The target was the 50S ribosomal protein L30 from Candidatus Woesearchaeota, and the binder was an antibody Fv with one heavy and one light chain, each numbered sequentially.

Target sequence: MTNEDVIADIRKGLKTDKMLIGRRRCIKQLKLGKLSKLFLAANCPADALEDIKHYSSMDSVEVVQLDIKNDELGMLCKRQHNISMLGIQK

Starting design: VH: QVQLQQSRAELARPGASVKMSCKASGYNFRILDVQWVKQRPGQALEWIGYIIALGSYTKNNQKFKDKATLTADKSSSTAYMQLSSLTSDDSAVYYCARDLQGIDYWGQGTTLTVSS VL: DIVLTQSPAILSVTPGDSVSLSCRASQSVGKDLHWYQQRSHESPRLLITYASTLASGIPSRFSGNGSGTDFTLNINSVETEDFGMYFCQQDSDLEYTFGGGTKLEIK

Folding the sequences together gives this model.
Amino acid sequence: MTNEDVIADIRKGLKTDKMLIGRRRCIKQLKLGKLSKLFLAANCPADALEDIKHYSSMDSVEVVQLDIKNDELGMLCKRQHNISMLGIQK
Amino acid sequence: QVQLQQSRAELARPGASVKMSCKASGYNFRILDVQWVKQRPGQALEWIGYIIALGSYTKNNQKFKDKATLTADKSSSTAYMQLSSLTSDDSAVYYCARDLQGIDYWGQGTTLTVSS
Amino acid sequence: DIVLTQSPAILSVTPGDSVSLSCRASQSVGKDLHWYQQRSHESPRLLITYASTLASGIPSRFSGNGSGTDFTLNINSVETEDFGMYFCQQDSDLEYTFGGGTKLEIK
Repeated sequence: MTNEDVIADIRKGLKTDKMLIGRRRCIKQLKLGKLSKLFLAANCPADALEDIKHYSSMDSVEVVQLDIKNDELGMLCKRQHNISMLGIQK
Repeated sequence: QVQLQQSRAELARPGASVKMSCKASGYNFRILDVQWVKQRPGQALEWIGYIIALGSYTKNNQKFKDKATLTADKSSSTAYMQLSSLTSDDSAVYYCARDLQGIDYWGQGTTLTVSS
Repeated sequence: DIVLTQSPAILSVTPGDSVSLSCRASQSVGKDLHWYQQRSHESPRLLITYASTLASGIPSRFSGNGSGTDFTLNINSVETEDFGMYFCQQDSDLEYTFGGGTKLEIK
């Protein structure tokens, strides 16, 4: 995806009730097979990436690796905290 | 700290175009929205649109779709707004501003006067 | 378009009075409603974000409440520097809108 496409998806998703912010909530819904898309910050922790690789192999989820770090992803989401991971629920 | 320095006041003729600038400093310019807002004398604030320099992503008020063109230069941390086909209705103060959780830092405004 | 209607248009008060300013949205904006102050000949200043969160550096005499369509900005014990225009703004929709403003003036 281009940066323009990524920004459009994230900003649209934030206006819905289907956006999940943060590793814990995203991994929980990923395990339940309830995610359609997952965005990962450039510096997402390695143990989180292992979990994602494992559970995403069991489900049809689009995993998008971003080239922006968790502080920038937080800013893009209009949050004052770092964000390593965003999910869009089915 | 966070600053948005806008270009000088403009005087223009009807039918002309002007391009005003907004130089940002003290924050991550490429990620955060730069908002543009119009205010005619004694009137309310009117939203024009915003740009995110990353990806050159823009969102415009439909009213200003053919009036205002928003661009940004990441290397100079500068946002631009071009106003075309000027009329007297375009005479106003134009603000650029940073948006994170609300529009928290505003430029000083650029006054445009359109006169025949 | 989401229309924001502010009332009253003009509010005349004496310093020390406590006041409430209203903003009504034509459809629900959740909590995505922000308040700004604009003193004469100045740029706007963010007061309240997300309906009720006080912005950095804003005195505690300012507060906000509401959600959905009905929102209130409160000023407890108005000070002389509080006179000016107040605007609400929504960013719930992809296109943002401002209210028409309330002028707070000295009686």

Every structure and every change in binding described here was computed by a model; none was observed in an experiment.

Trial 1 combined two heavy-chain substitutions, G55N in CDR-H2 and L100E in CDR-H3. The G55N/L100E variant looked like a worse binder than the working design in the model's prediction, and neither substitution was kept. G55 had made only slight contact with target N3 and E4. N55 hydrogen-bonded to the backbone of N3 and packed against N3, E4 and I7. L100 had packed against target K78, whereas E100 hardly met it. Opposite charges at E100 and K78 would be expected to attract, so charge does not account for the decline, and the contacts gained at N55 did not offset it.

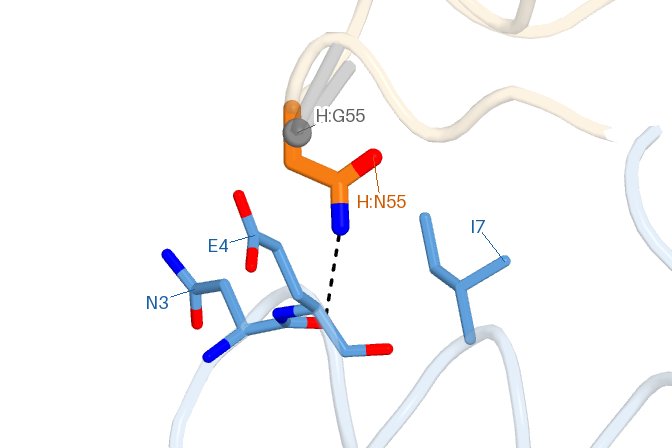
Close-up of heavy G55N, with the old side chain in gray, the new one in orange and target residues N3, E4 and I7 in blue. Only one of the repeated predictions is pictured each time, with dashes for its possible hydrogen bonds; the text follows the consensus of the predictions, so the two can differ.

Trial 2 combined heavy R30I and D33W, both in CDR-H1, with light D91Y in CDR-L3. In silico, the variant's affinity declined greatly relative to the working design, which stayed as it was. R30 had formed a salt bridge with target E72, D33 had bridged R11 and K78, and light D91 had bridged K78 while its backbone hydrogen-bonded to K15. The model could not place the three new side chains reliably. All three substitutions removed a charge that had faced its opposite on the target, which probably contributed to the loss, though their separate shares are unknown.

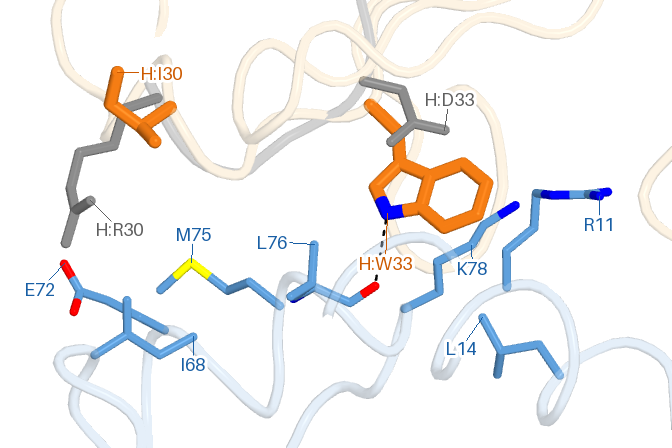
Close-up of heavy R30I and D33W, with target residues R11, L14, I68, E72, M75, L76 and K78.

Trial 3 combined heavy I52F in CDR-H2 with light D93L in CDR-L3. After I52F/D93L, the binder was predicted to show a large loss in affinity relative to the working design, and both substitutions were dropped. I52 had packed against target I7, and light D93 had only brushed K15. Neither replacement was placed with confidence. Phenylalanine is bulkier than isoleucine and may have fitted poorly beside I7, but the paired change on the light chain leaves this open.

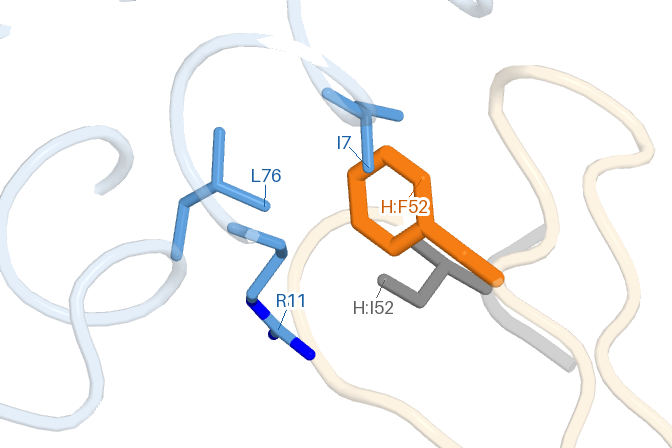
Close-up of heavy I52F, the variant laid onto the earlier design's pose, with target residues I7, R11 and L76.

Trial 4 combined heavy N28Y and R30H in CDR-H1 with light Y50Q in CDR-L2. The N28Y/R30H/Y50Q variant looked like a worse binder than the working design, again by prediction, and was set aside. N28 had hydrogen-bonded to target E72; Y28 instead hydrogen-bonded to D71 and packed against M75. H30 kept a hydrogen bond to E72 in place of the salt bridge made by R30. Light Y50 had lightly touched K78, and Q50 had no lasting contact. Heavy Q101 also lost its packing against Q80. Histidine is usually less charged than arginine, so a weaker attraction to E72 may have been part of the cause.

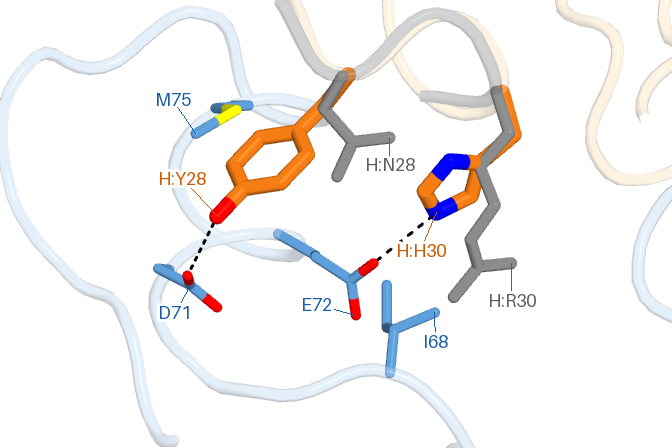
Close-up of heavy N28Y and R30H, with target residues I68, D71, E72 and M75.

Trial 5 combined heavy Q101R in CDR-H3 with light L94E in CDR-L3. In silico, the Q101R/L94E variant's affinity improved over the working design, and both substitutions were carried forward. Q101 had hydrogen-bonded to Q80 and to the backbone of K78 while packing against both residues. R101 packed against K78, R79 and Q80 and hydrogen-bonded to the backbone of R79. Light L94 had grazed K15; E94 lay near R11, K12 and K15, again with little contact. Heavy L100 gained packing against M75, and light Y96 lost its hydrogen bond to K78. The longer reach of R101 and the negative charge of E94 near three basic residues are both plausible contributors, but the trial did not separate them.

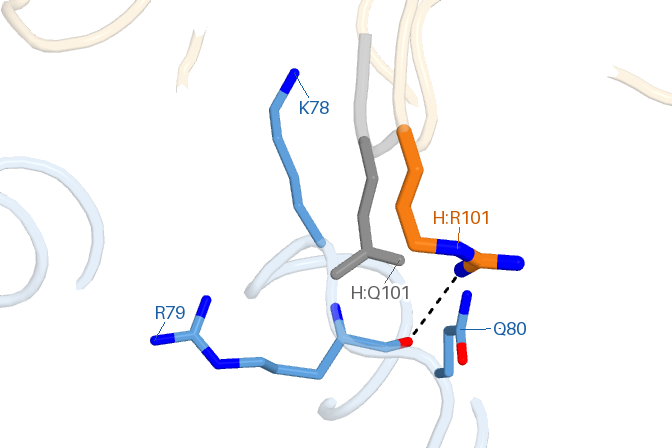
Close-up of heavy Q101R, with target residues K78, R79 and Q80.

Trial 6 combined heavy N28R in CDR-H1 with heavy Y57N in CDR-H2. After N28R/Y57N, the binder was predicted to show a large loss in affinity relative to the working design, so neither was kept. R28 formed salt bridges with target D71 and E72 and packed against E72 and M75, more than N28 had offered. Y57 had packed against E4, I7 and A8, while N57 reached only I7. The smaller, polar asparagine probably gave up useful packing, and the new charge pairs did not compensate in the prediction.

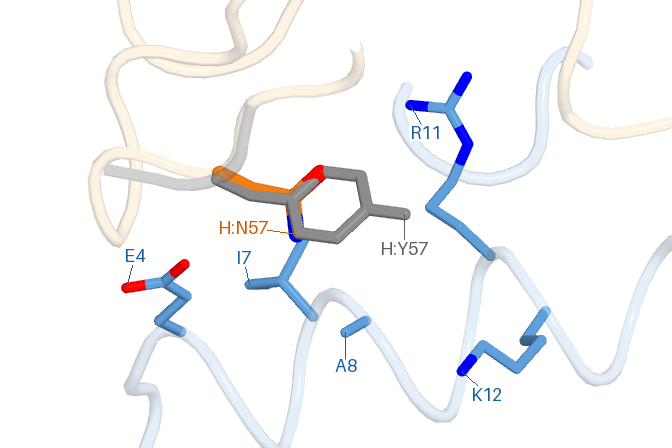
Close-up of heavy Y57N, with target residues E4, I7, A8, R11 and K12.

Trial 7 combined heavy G55R in CDR-H2 with heavy R101K in CDR-H3. The G55R/R101K variant looked like a far worse binder than the working design in the model, and the working design stood. G55 had lightly touched target T2, N3 and E4, and R101 had held K78, R79 and Q80. Neither new side chain had a reliable placement. Arginine is much larger than glycine, so crowding at position 55 is possible. Lysine keeps the positive charge of R101, so loss of charge there cannot be the reason.

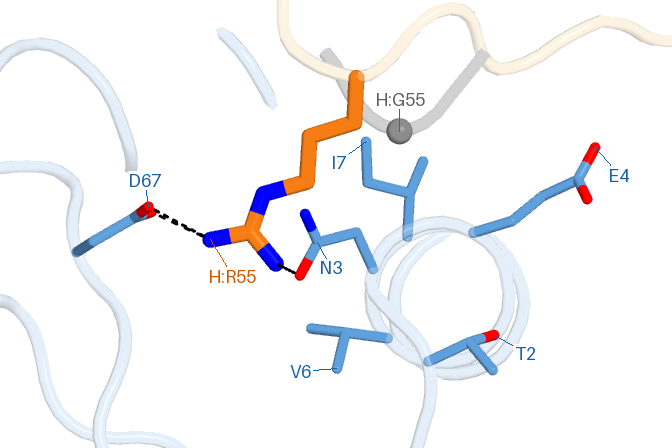
Close-up of heavy G55R, with target residues T2, N3, E4, V6, I7 and D67.

Trial 8 combined heavy Y50F and Y57N, both in CDR-H2. In silico, the Y50F/Y57N variant's affinity declined greatly relative to the working design, and both were discarded. Y50 had hydrogen-bonded to target R11, but F50, lacking the hydroxyl, barely met it. N57 again kept only I7 out of the E4, I7 and A8 contacts of Y57. Heavy I31 also lost its packing against L76. The missing hydroxyl and the reduced packing both plausibly cost affinity, in unknown proportion.

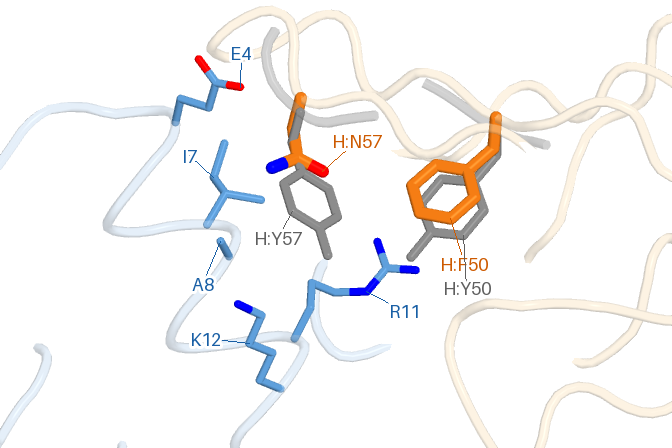
Close-up of heavy Y50F and Y57N, with target residues E4, I7, A8, R11 and K12.

Trial 9 combined heavy Y57F in CDR-H2 with light D93S in CDR-L3. After Y57F/D93S, the binder was predicted to show a large loss in affinity relative to the working design, which was left unchanged. F57 kept none of the contacts that Y57 had made with target E4, I7 and A8, and S93 lost the slight contact of D93 with K15. Phenylalanine differs from tyrosine only by the hydroxyl, so the contacts show what was lost without explaining why so much went.

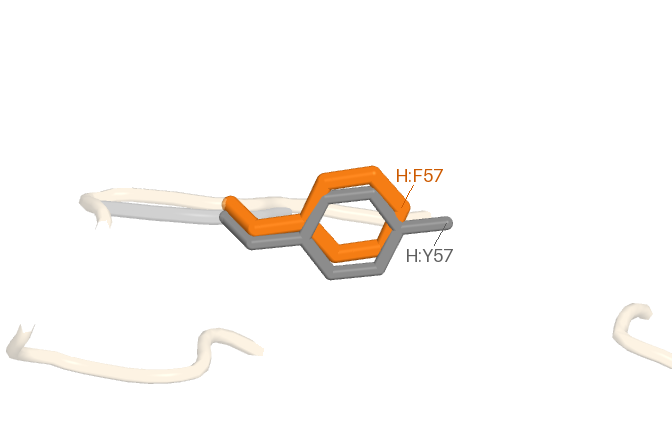
Close-up of heavy Y57F, the old binder laid onto the new pose, with no target residue close enough to be drawn.

Trial 10 combined heavy I31K in CDR-H1 with light Y96I in CDR-L3. The I31K/Y96I variant looked like a far worse binder than the working design, by prediction, and was rejected. I31 had packed against target E72, M75 and L76, and light Y96 had lightly touched K78. Neither replacement was placed with confidence. A charged lysine is probably poorly suited to the greasy surface of M75 and L76, even with E72 nearby.

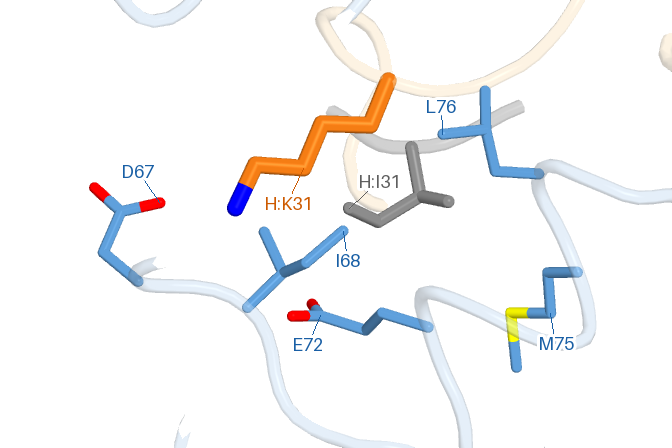
Close-up of heavy I31K, with target residues D67, I68, E72, M75 and L76.

Trial 11 combined three heavy-chain substitutions: R30Y in CDR-H1, and Y50W and L54Y in CDR-H2. In silico, the variant's affinity declined greatly relative to the working design, and none of the three was kept. Y30 lost the salt bridge to target E72 and had no lasting contact, and W50 lost the hydrogen bond to R11. L54 had packed against T2, I7 and I68; Y54 packed against N3, I7, D67 and I68 and hydrogen-bonded to D67. The losses at positions 30 and 50 probably outweighed the gains at 54.

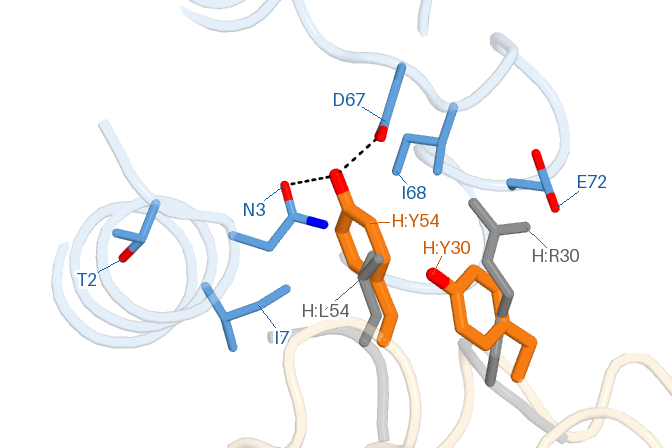
Close-up of heavy R30Y and L54Y, with target residues T2, N3, I7, D67, I68 and E72.

Trial 12 combined heavy L54F in CDR-H2, heavy L100N in CDR-H3 and light S92A in CDR-L3. After L54F/L100N/S92A, the binder was predicted to show a gain in affinity over the working design, and all three were carried forward. F54 packed against target N3, I7 and I68, exchanging T2 for N3. N100 lost the packing of L100 against M75, and the backbone of light A92 hydrogen-bonded to K15. Elsewhere, heavy I52 packed against I7, R101 hydrogen-bonded to the backbone of K78, and light Y96 regained its hydrogen bond to K78. Heavy D33 and D99 lost their salt bridges with K78, and Y57 lost E4. The nonpolar ring of F54 suits I7 and I68, but the gain cannot be assigned to any one substitution.

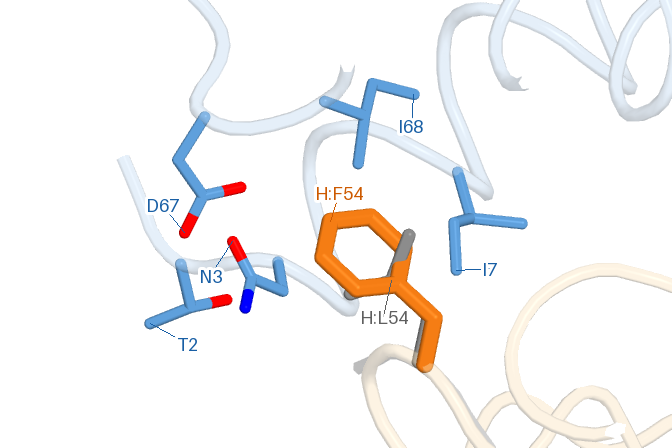
Close-up of heavy L54F, with target residues T2, N3, I7, D67 and I68.

Trial 13 combined heavy R101A in CDR-H3 with light Y96N in CDR-L3. The R101A/Y96N variant looked like a far worse binder than the working design in the model, and was not adopted. R101 had packed against target K78, R79 and Q80 and hydrogen-bonded to the backbone of K78; A101 scarcely met K78. N96 lost the hydrogen bond to K78, and light A92 lost its own to K15. Heavy D33 and D99 regained salt bridges with K78, without rescuing the prediction. Alanine is probably too short to replace what R101 did.

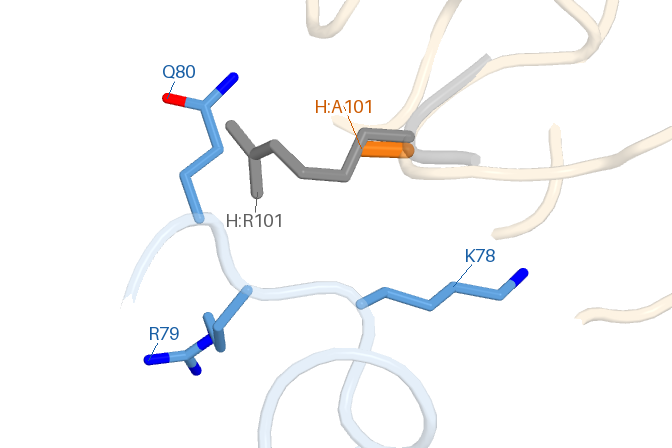
Close-up of heavy R101A, with target residues K78, R79 and Q80.

Trial 14 combined heavy F54E and G55S, both in CDR-H2. In silico, the F54E/G55S variant's affinity declined relative to the working design, which was retained. E54 lost the packing of F54 against target N3, I7 and I68 and sat near D67, which carries the same charge. S55 packed against N3, D99 regained a salt bridge with K78, and I52 lost I7. Repulsion from D67, along with the lost nonpolar packing, probably drove much of the decline.

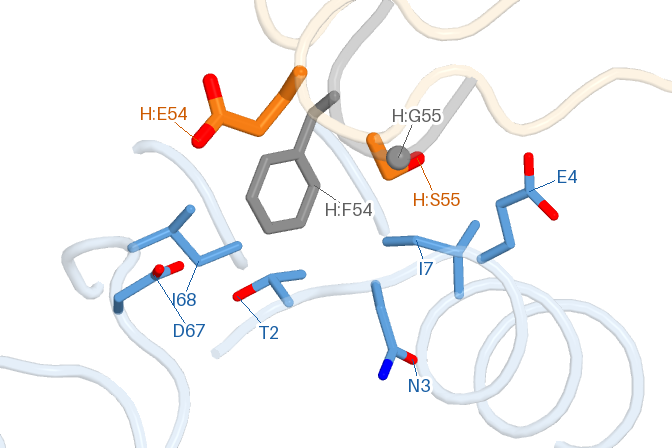
Close-up of heavy F54E and G55S, with target residues T2, N3, E4, I7, D67 and I68.

Trial 15 combined heavy V34T in CDR-H1 with light D93G in CDR-L3. After V34T/D93G, the binder was predicted to show a gain in affinity over the working design, and both substitutions were carried forward. Position 34 had no lasting target contact before or after, and position 93 only skimmed target K15 in both versions. The contacts do not explain the gain.

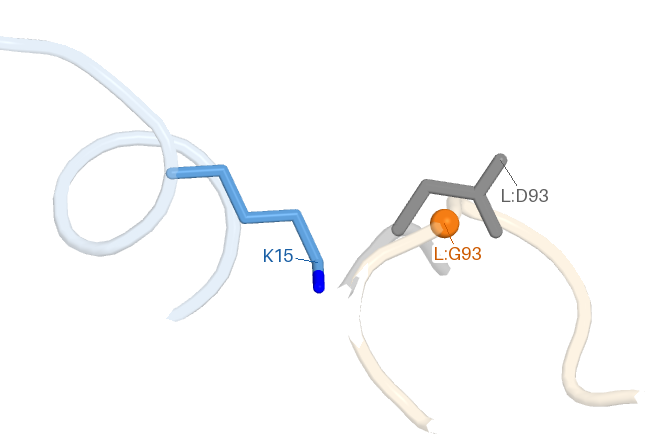
Close-up of light D93G, with target residue K15.

Trial 16 combined heavy R30W in CDR-H1 with heavy Y57W in CDR-H2. The R30W/Y57W variant looked like a worse binder than the working design, as predicted, and was not kept. W30 lost the salt bridge to target E72. W57 packed against E4, I7 and A8, adding E4 to the contacts of Y57. F54 gained a backbone hydrogen bond to N3 and packing against L76, while I52 lost L76. The lost charge pair at E72 may have outweighed these gains.

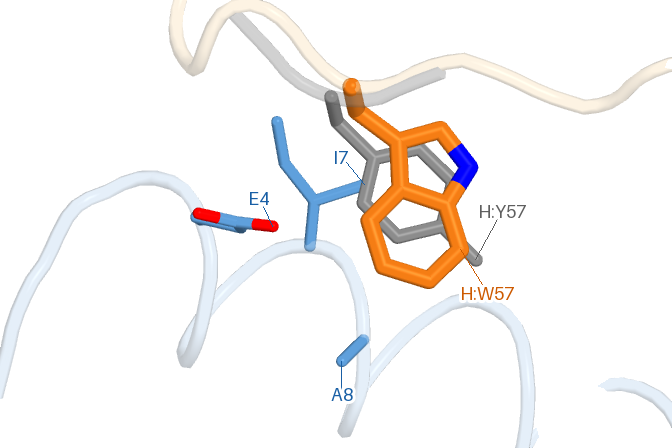
Close-up of heavy Y57W, with target residues E4, I7 and A8.

The best design overall was therefore the one from trial 15, predicted to bind far better than the starting design. It carried heavy V34T/L54F/L100N/Q101R and light S92A/D93G/L94E: VH: QVQLQQSRAELARPGASVKMSCKASGYNFRILDTQWVKQRPGQALEWIGYIIAFGSYTKNNQKFKDKATLTADKSSSTAYMQLSSLTSDDSAVYYCARDNRGIDYWGQGTTLTVSS VL: DIVLTQSPAILSVTPGDSVSLSCRASQSVGKDLHWYQQRSHESPRLLITYASTLASGIPSRFSGNGSGTDFTLNINSVETEDFGMYFCQQDAGEEYTFGGGTKLEIK

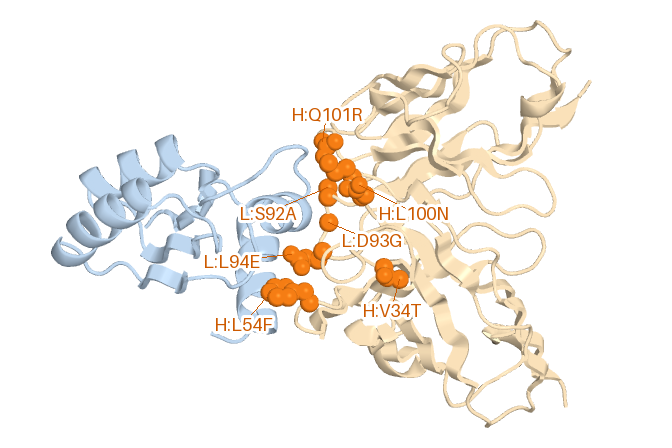
The whole final complex, with the target in pale blue, the binder in pale orange and the side chains that differ from the start as orange spheres.

Taken together, the predictions favored a binder that matched both the charged and the nonpolar parts of this target. On the heavy chain, they favored a positive arginine at position 30 facing E72, a negative aspartate at 33 facing R11, and a tyrosine at 50 bonded to R11. Nonpolar side chains suited position 31, against M75 and L76, and position 52, against I7. At 54, phenylalanine appeared in a gain, while tyrosine and glutamate appeared in losses; acidic groups near D67 are best avoided. Y57 was best left alone, since asparagine, phenylalanine and tryptophan all came with declines, as did every replacement of G55. At 101, arginine was favored along K78, R79 and Q80, with lysine and alanine both in losing variants. On the light chain, D91 and Y96 were best kept, for K15 and K78, and E94 was a reasonable choice near R11, K12 and K15. Because every trial changed at least two residues, these remain preferences of the model, not isolated effects.